# Minibinder variants against an IraD/Gp25-like protein

The binder covered a helix and a neighbouring strand of an IraD/Gp25-like domain-containing protein from Synergistales. This surface had a nonpolar centre and a charged rim.

Target sequence: MALATGVGIADGRFRLLGAEDHVRASIADILATPKGTRVMRPEYGSDLPRLVDAPMNEEWKLRVYMATADALRRWEPRVEVIRTVIDAVGVGRITLTVKYRLAGGEEKEATVAL

Starting minibinder, 65 residues: NPSEKMSPEEKKAKKAELKKLFKKFAAKKYKDKAAREAYVKQMESAVENGPDAHINEIIKILRGQ

Modelled complex:
């Protein structure tokens, strides 16, 4: 198959599964994109990339929760964020798991490495 | 975790506790009254726009201070 974007299989069931993959990919893209880097959409993205190099204290954790919820509320309306788990932190590295709910009530997770 | 399924009453009580904790944290961080008030307002807005689970995590973090 020459074109893979948004489609893996042709029938409706597999298109729904592909739509969930697009949501997961969108979450990862939004969170990993620094605000101000998209020429046509300068507010797209999140503040998370700017937090990767910040001191990882208790206020930093608050800012991570804030940045994640704000970005997804703004840019990914198909999901309701349930919680964010900070999985791993290190110098210049953050891994998050976002648990979210789709409009049909399904709960899914997206793990994002920054 | 049953505490993550909050009734409206429980959520209201935890938001009130959060406001007290945010004020305490802001007083440590900022000497200027306007800066303290702006910080608390920003944090309350972020809590309002986020999931209930963030309320519980933030309370846990701030209580451990």
């Amino acid at each position: 198959m020459a074109l893979a974007t948004g489609v893996g299989i042709a029938d409706g069931r597999f298109r729904l599964l592909g739509a969930e993959d697009h949501v997961r990919a969108s979450i990862a893209d939004i969170l990993a994109t620094p605000k101000g880097t998209r020429v046509m959409r300068p507010e797209y993205g999140s503040d998370l990339p700017r937090l990767v190099d910040a001191p990882m204290n208790e206020e930093w954790k608050l800012r991570v929760y804030m940045a994640t919820a704000d970005a997804l509320r703004r840019w990914e309306p198909r999901v309701e964020v349930i919680r964010t788990v900070i999985d791993a932190v290190g110098v210049g590295r953050i891994t998050l798991t976002v648990k979210y709910r789709l409009a049909g009530g399904e709960e899914k997770e997206a793990t994002v490495a920054l | 975790n049953p505490s993550e399924k909050m009734s409206p009453e429980e959520k209201k009580a935890k938001k009130a506790e959060l406001k007290k904790l945010f004020k305490k944290f802001a007083a440590k961080k900022y000497k200027d009254k306007a800066a303290r008030e702006a910080y608390v307002k920003q944090m309350e807005s972020a809590v309002e726009n986020g999931p209930d689970a963030h309320i519980n995590e933030i309370i846990k973090i701030l209580r451990g201070q």

The target helix presented L62, Y65, M66 and A69, bordered by E58, E59, K61, R63, D70 and R73, while the strand supplied V81 to T84. The binder met them mainly through its second and third helices. All structures and binding outcomes here came from computation, and none was measured.

## 1. Q42D and H54V

Together, Q42D and H54V were predicted to impair binding relative to the starting design. Binder Q42 had no lasting target contact, whereas H54, in helix 3, had packed against target Y65 and T84 and hydrogen-bonded to T84. The variant could not be placed reliably. Valine cannot make those side-chain bonds, a plausible cause, but the replacements were not separated. Neither was kept.

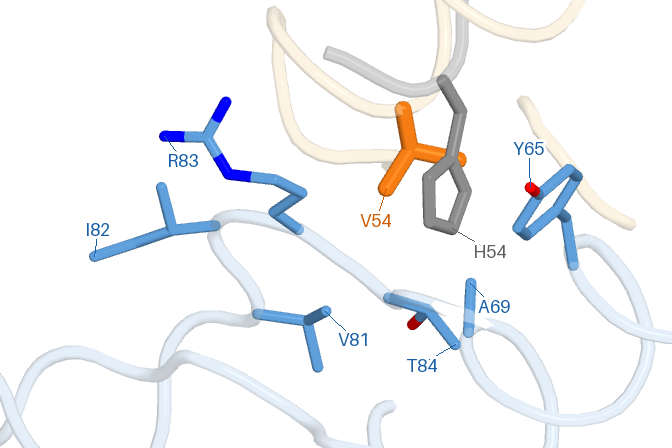
H54V is shown with target Y65, A69 and V81 to T84, with the old side chain gray, the new one orange and target residues blue. In every panel, a dashed line is a polar contact in that particular model; the text follows the consensus of the predictions, so the two can differ.

## 2. F25V

F25V was predicted to be harmless, with no clear gain. In binder helix 1, F25 had rested against target E59, and the shorter valine made no lasting contact. That ring contact probably contributed little. The starting design remained the best design so far.

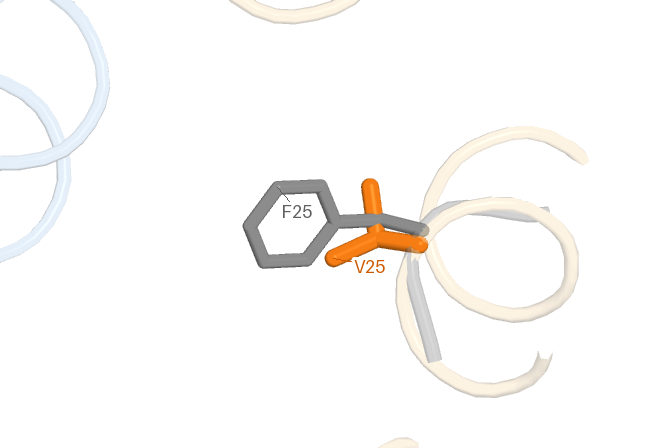
F25V is shown with the old binder laid onto the new pose and no target residue near enough to draw.

## 3. K29T and E57F

Predicted binding was weaker with K29T and E57F. Binder K29, in helix 1, had formed a salt bridge with target E59, and E57, in helix 3, had lain against target Y65. No dependable binding arrangement emerged. Losing either interaction could have mattered, and both replacements were dropped.

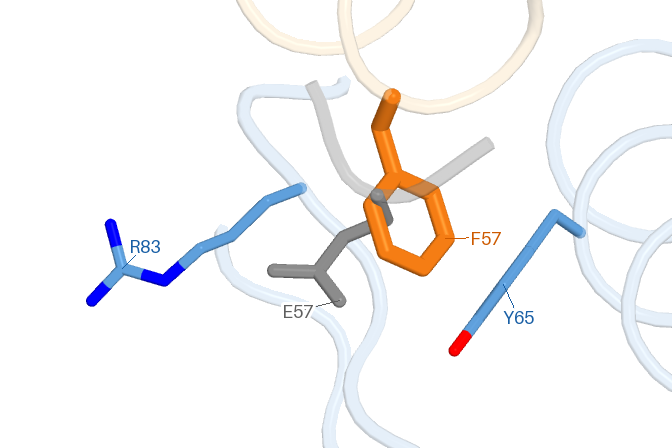
E57F is shown beside target Y65 and R83.

## 4. A46F

A46F was predicted to improve binding greatly. In binder helix 2, alanine had touched only target M66, while phenylalanine reached A69 as well. The ring probably filled space over this nonpolar patch that a methyl group left open. Elsewhere, binder Y30 gained a hydrogen bond to target R63 and binder Q42 met M66, although binder P51 left target I82. This became the best design so far.

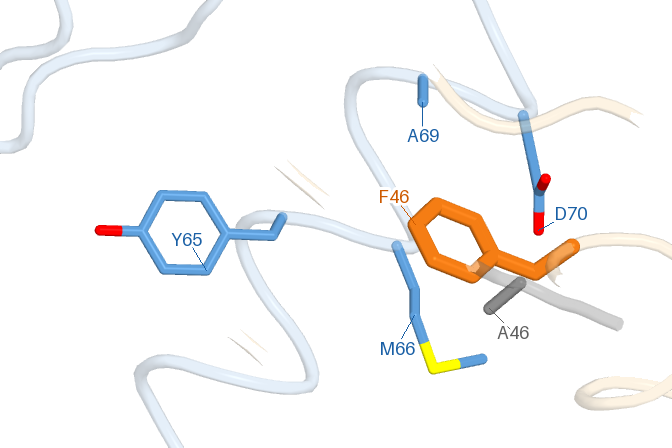
A46F is shown with target Y65, M66, A69 and D70.

## 5. Y39W

Added to the A46F design, Y39W was predicted to be harmful. Binder Y39, in helix 2, had packed against target R63, but tryptophan only grazed R63 and E59. The hydrogen bond from binder Y30 to R63 also disappeared. The larger ring may have fitted this charged edge poorly, and tyrosine stayed.

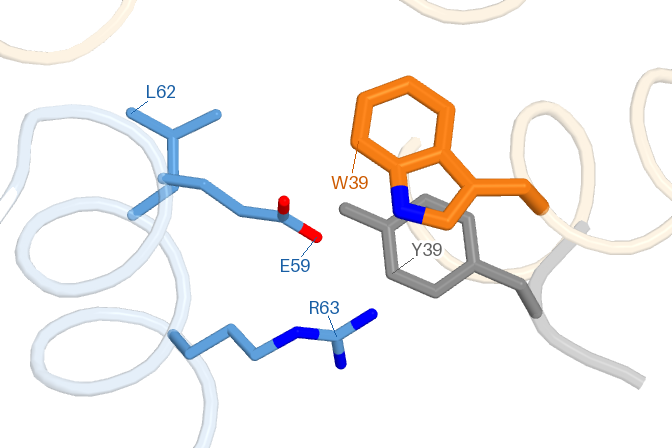
Y39W is shown near target E59, L62 and R63.

## 6. P2Y and N49E

The pair P2Y and N49E gave weaker predicted binding than the A46F design. Binder position 2, in a loop, made no lasting contact in either form. In helix 2, N49E exchanged a hydrogen bond with target R73 for a salt bridge, while binder H54 lost its bond to the backbone of target Y65. The contacts did not clearly explain the result, and neither replacement was retained.

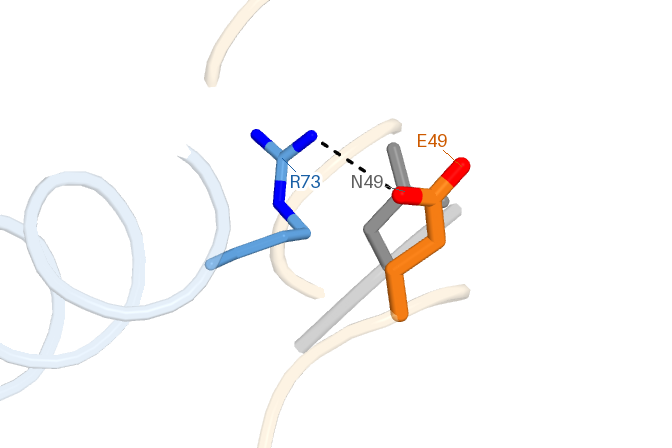
N49E is shown beside target R73.

## 7. F46W and P51V

F46W with P51V was predicted to impair binding severely. Binder F46 had covered target M66 and A69, and the loop residue P51 had touched target A69 and V81. The variant had no reliable placement. Tryptophan may have been too bulky, or the loop may have needed proline's rigidity. The A46F design stood.

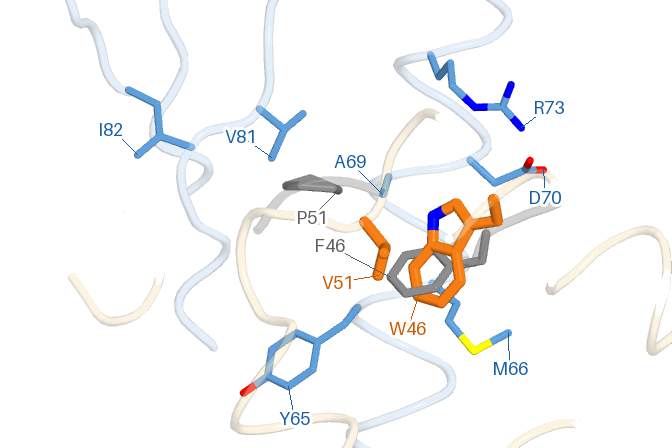
F46W and P51V are shown with target residues including M66, A69, R73 and V81.

## 8. S3D

S3D left predicted binding about the same. Serine, in the binder's opening loop, had no persistent target contact, while aspartate formed a salt bridge with target R83. A charge pair on a flexible end may barely repay the cost of ordering it and displacing water. S3D was not carried forward.

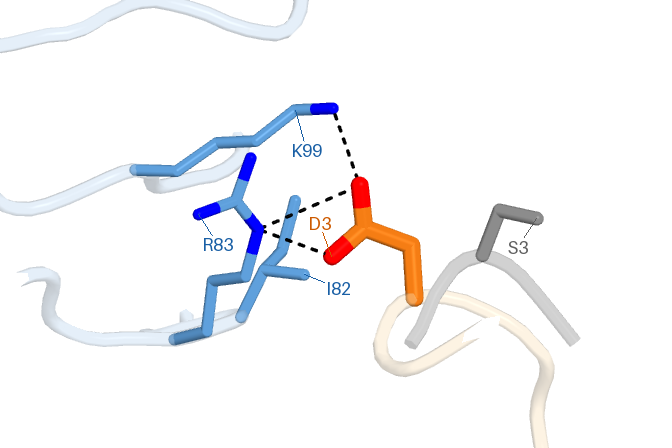
S3D is shown with target I82, R83 and K99.

## 9. F22L and I58A

Combining F22L and I58A was predicted to be helpful. In binder helix 1, F22 had made no lasting contact, and leucine just brushed target L62. In helix 3, I58 had packed against target L62 and Y65, whereas alanine only grazed L62. New hydrogen bonds joined binder Y39 to target E59 and binder Q42 to target R63, as binder Y30 lost its own bond to R63.

Smaller side chains may have let the helices settle differently, though neither replacement could be credited alone. Both joined A46F in the best design so far.

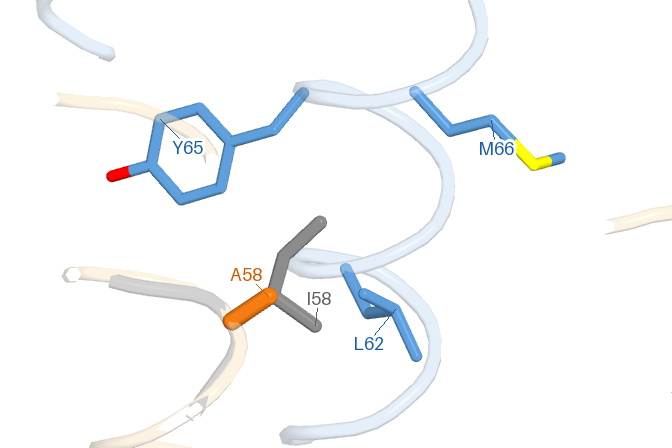
I58A is shown with target L62, Y65 and M66.

## 10. L22D and L62F

Against that new design, predicted binding was far weaker with the binder replacements L22D and L62F. Aspartate lost the light touch on target L62, while binder position 62, in helix 3, still contacted that same leucine. Binder Y39 lost its bond to target E59, and F46 left target A69. A charge in nonpolar surroundings or crowding by the ring could have been responsible. Both replacements were discarded.

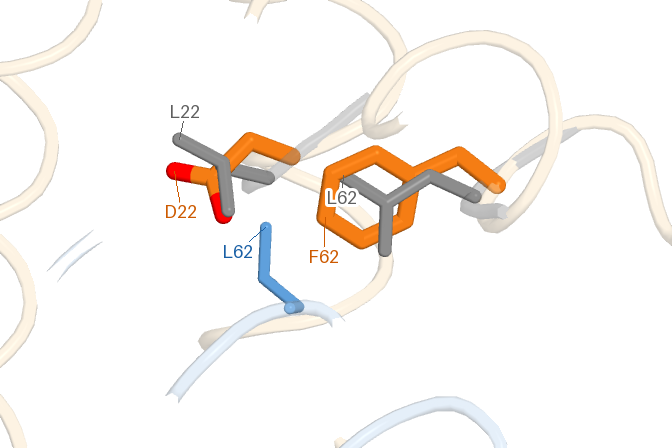
Binder L62F and L22D are shown around target L62.

## 11. Q42Y and N49W

Q42Y and N49W, both in binder helix 2, were predicted to be very harmful together. Q42 had hydrogen-bonded to target R63, and N49 to target R73. Tyrosine instead lay against target M66, and tryptophan against A69, D70 and R73. The binder shifted, and its F46 lost contact with A69. The added bulk apparently did not compensate for the lost polar bonds and altered fit, and the pair was dropped.

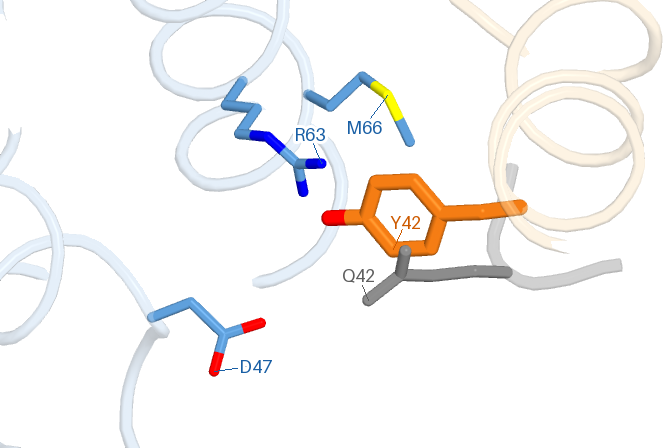
Q42Y is shown with target D47, R63 and M66.

## 12. H54G

H54G was predicted to impair binding. Binder H54 had bridged the target's helix and strand, packing against Y65, R83 and T84 and hydrogen-bonding to the Y65 and T84 backbones and the T84 side chain. Glycine kept none of this, which probably explained the loss, though it may also have loosened helix 3. Histidine was retained.

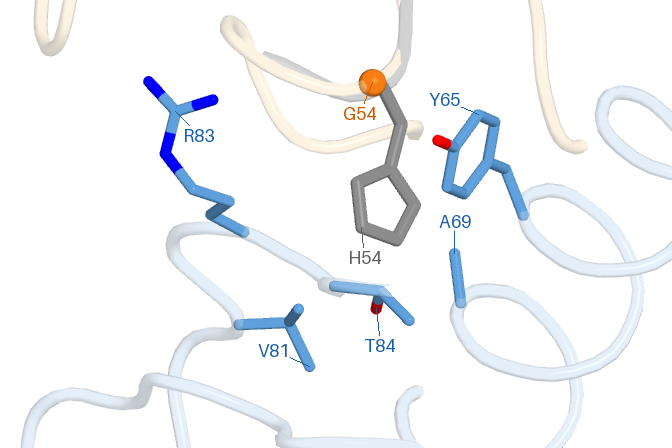
H54G is shown with target Y65, A69, V81, R83 and T84.

## 13. E57V

With E57V, predicted binding was much weaker. Binder E57 had lain against target Y65, and the variant could not be positioned with confidence. Short, branched valine may have lacked the reach to the ring, and it also suits helices less well. It was not kept.

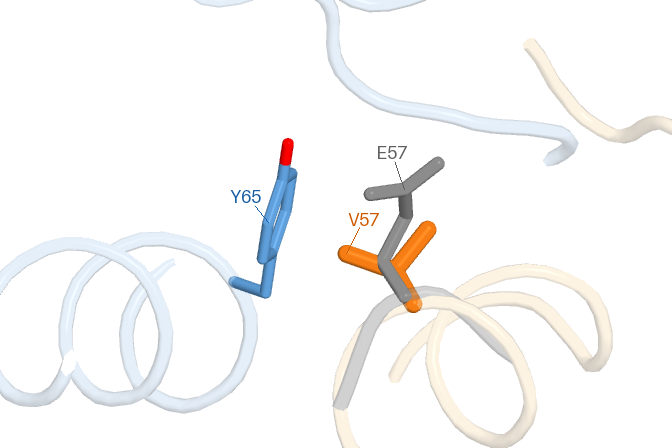
E57V is shown beside target Y65, with the variant laid onto the earlier design's pose.

## 14. E57M

E57M was predicted to be very harmful. Methionine contacted target E58 instead of Y65, and binder H54 stopped packing against target T84. Since methionine is long and favors helices, neither reach nor helix preference alone could explain both replacements here. Glutamate's charge or polarity probably mattered, although its contacts did not show how. E57 stayed.

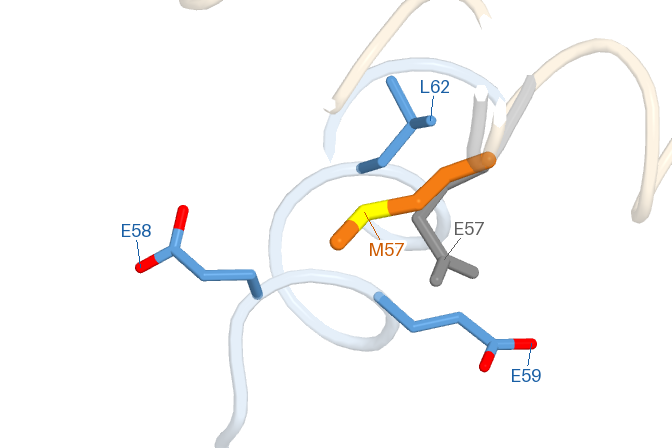
E57M is shown with target E58, E59 and L62, with the old binder laid onto the new pose.

## 15. I61E

I61E was predicted to impair binding sharply. In binder helix 3, isoleucine had nestled among target E58, K61, L62 and Y65. Glutamate contacted only K61, forming a salt bridge, and binder F46 lost target A69. The charge pair seemed a poor substitute for broad nonpolar packing, and I61 remained.

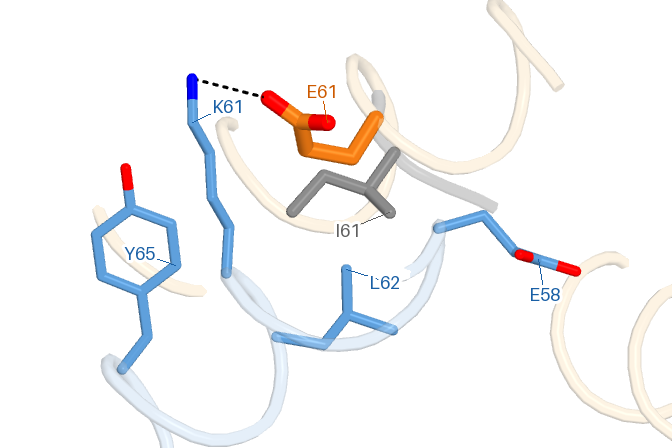
I61E is shown among target E58, K61, L62 and Y65.

## 16. M43F

Predicted binding was stronger with M43F. In binder helix 2, methionine had touched only target M66, whereas phenylalanine spanned L62, R63 and M66. Binder Y39, H54 and Q65 also gained packing against target E59, A69 and E58, respectively. The broad ring probably covered the target helix more fully, and it was kept.

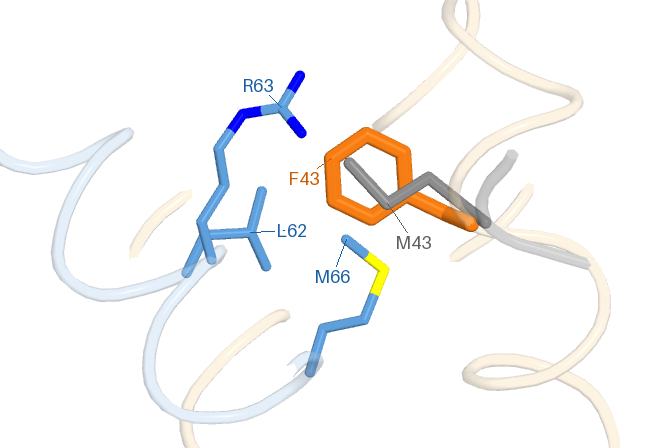
M43F is shown with target L62, R63 and M66.

## The final design

The best design overall carried F22L, M43F, A46F and I58A. Its interface was modelled with confidence, and its predicted binding was far stronger than that of the starting design.

Final sequence: NPSEKMSPEEKKAKKAELKKLLKKFAAKKYKDKAAREAYVKQFESFVENGPDAHINEAIKILRGQ

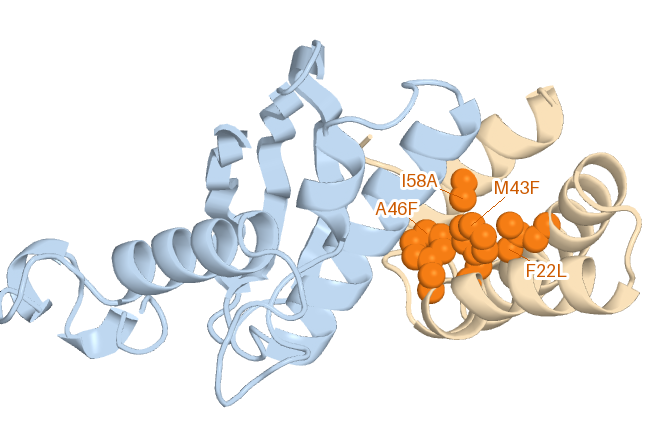
The final complex is shown with the target pale blue, the binder pale orange and side chains that differ from the start as orange spheres.

## What this target wants from a binder

The predictions favored phenylalanine at binder positions 43 and 46, covering target L62, Y65, M66 and A69. In helix 3, they favored histidine at 54 to link the target's helix and strand, glutamate at 57 beside target Y65, and nonpolar isoleucine at 61. Smaller nonpolar residues at binder positions 22 and 58 were preferred as a pair.

At the rim, the favored design had binder Y39, Q42 and N49 hydrogen-bonding to target E59, R63 and R73, respectively, although Q42 and N49 were never replaced alone. Binder positions 3 and 25 tolerated the replacements tried.

The predictions argued against removing the binder's H54 side chain, making position 57 nonpolar or placing glutamate at 61. Designs with tryptophan at 39, 46 or 49 all had weaker predicted binding, but only the first was tested alone. No design whose replacement formed a new salt bridge came out ahead, so the predictions favored well-fitted packing at the centre over extra charge pairs around it.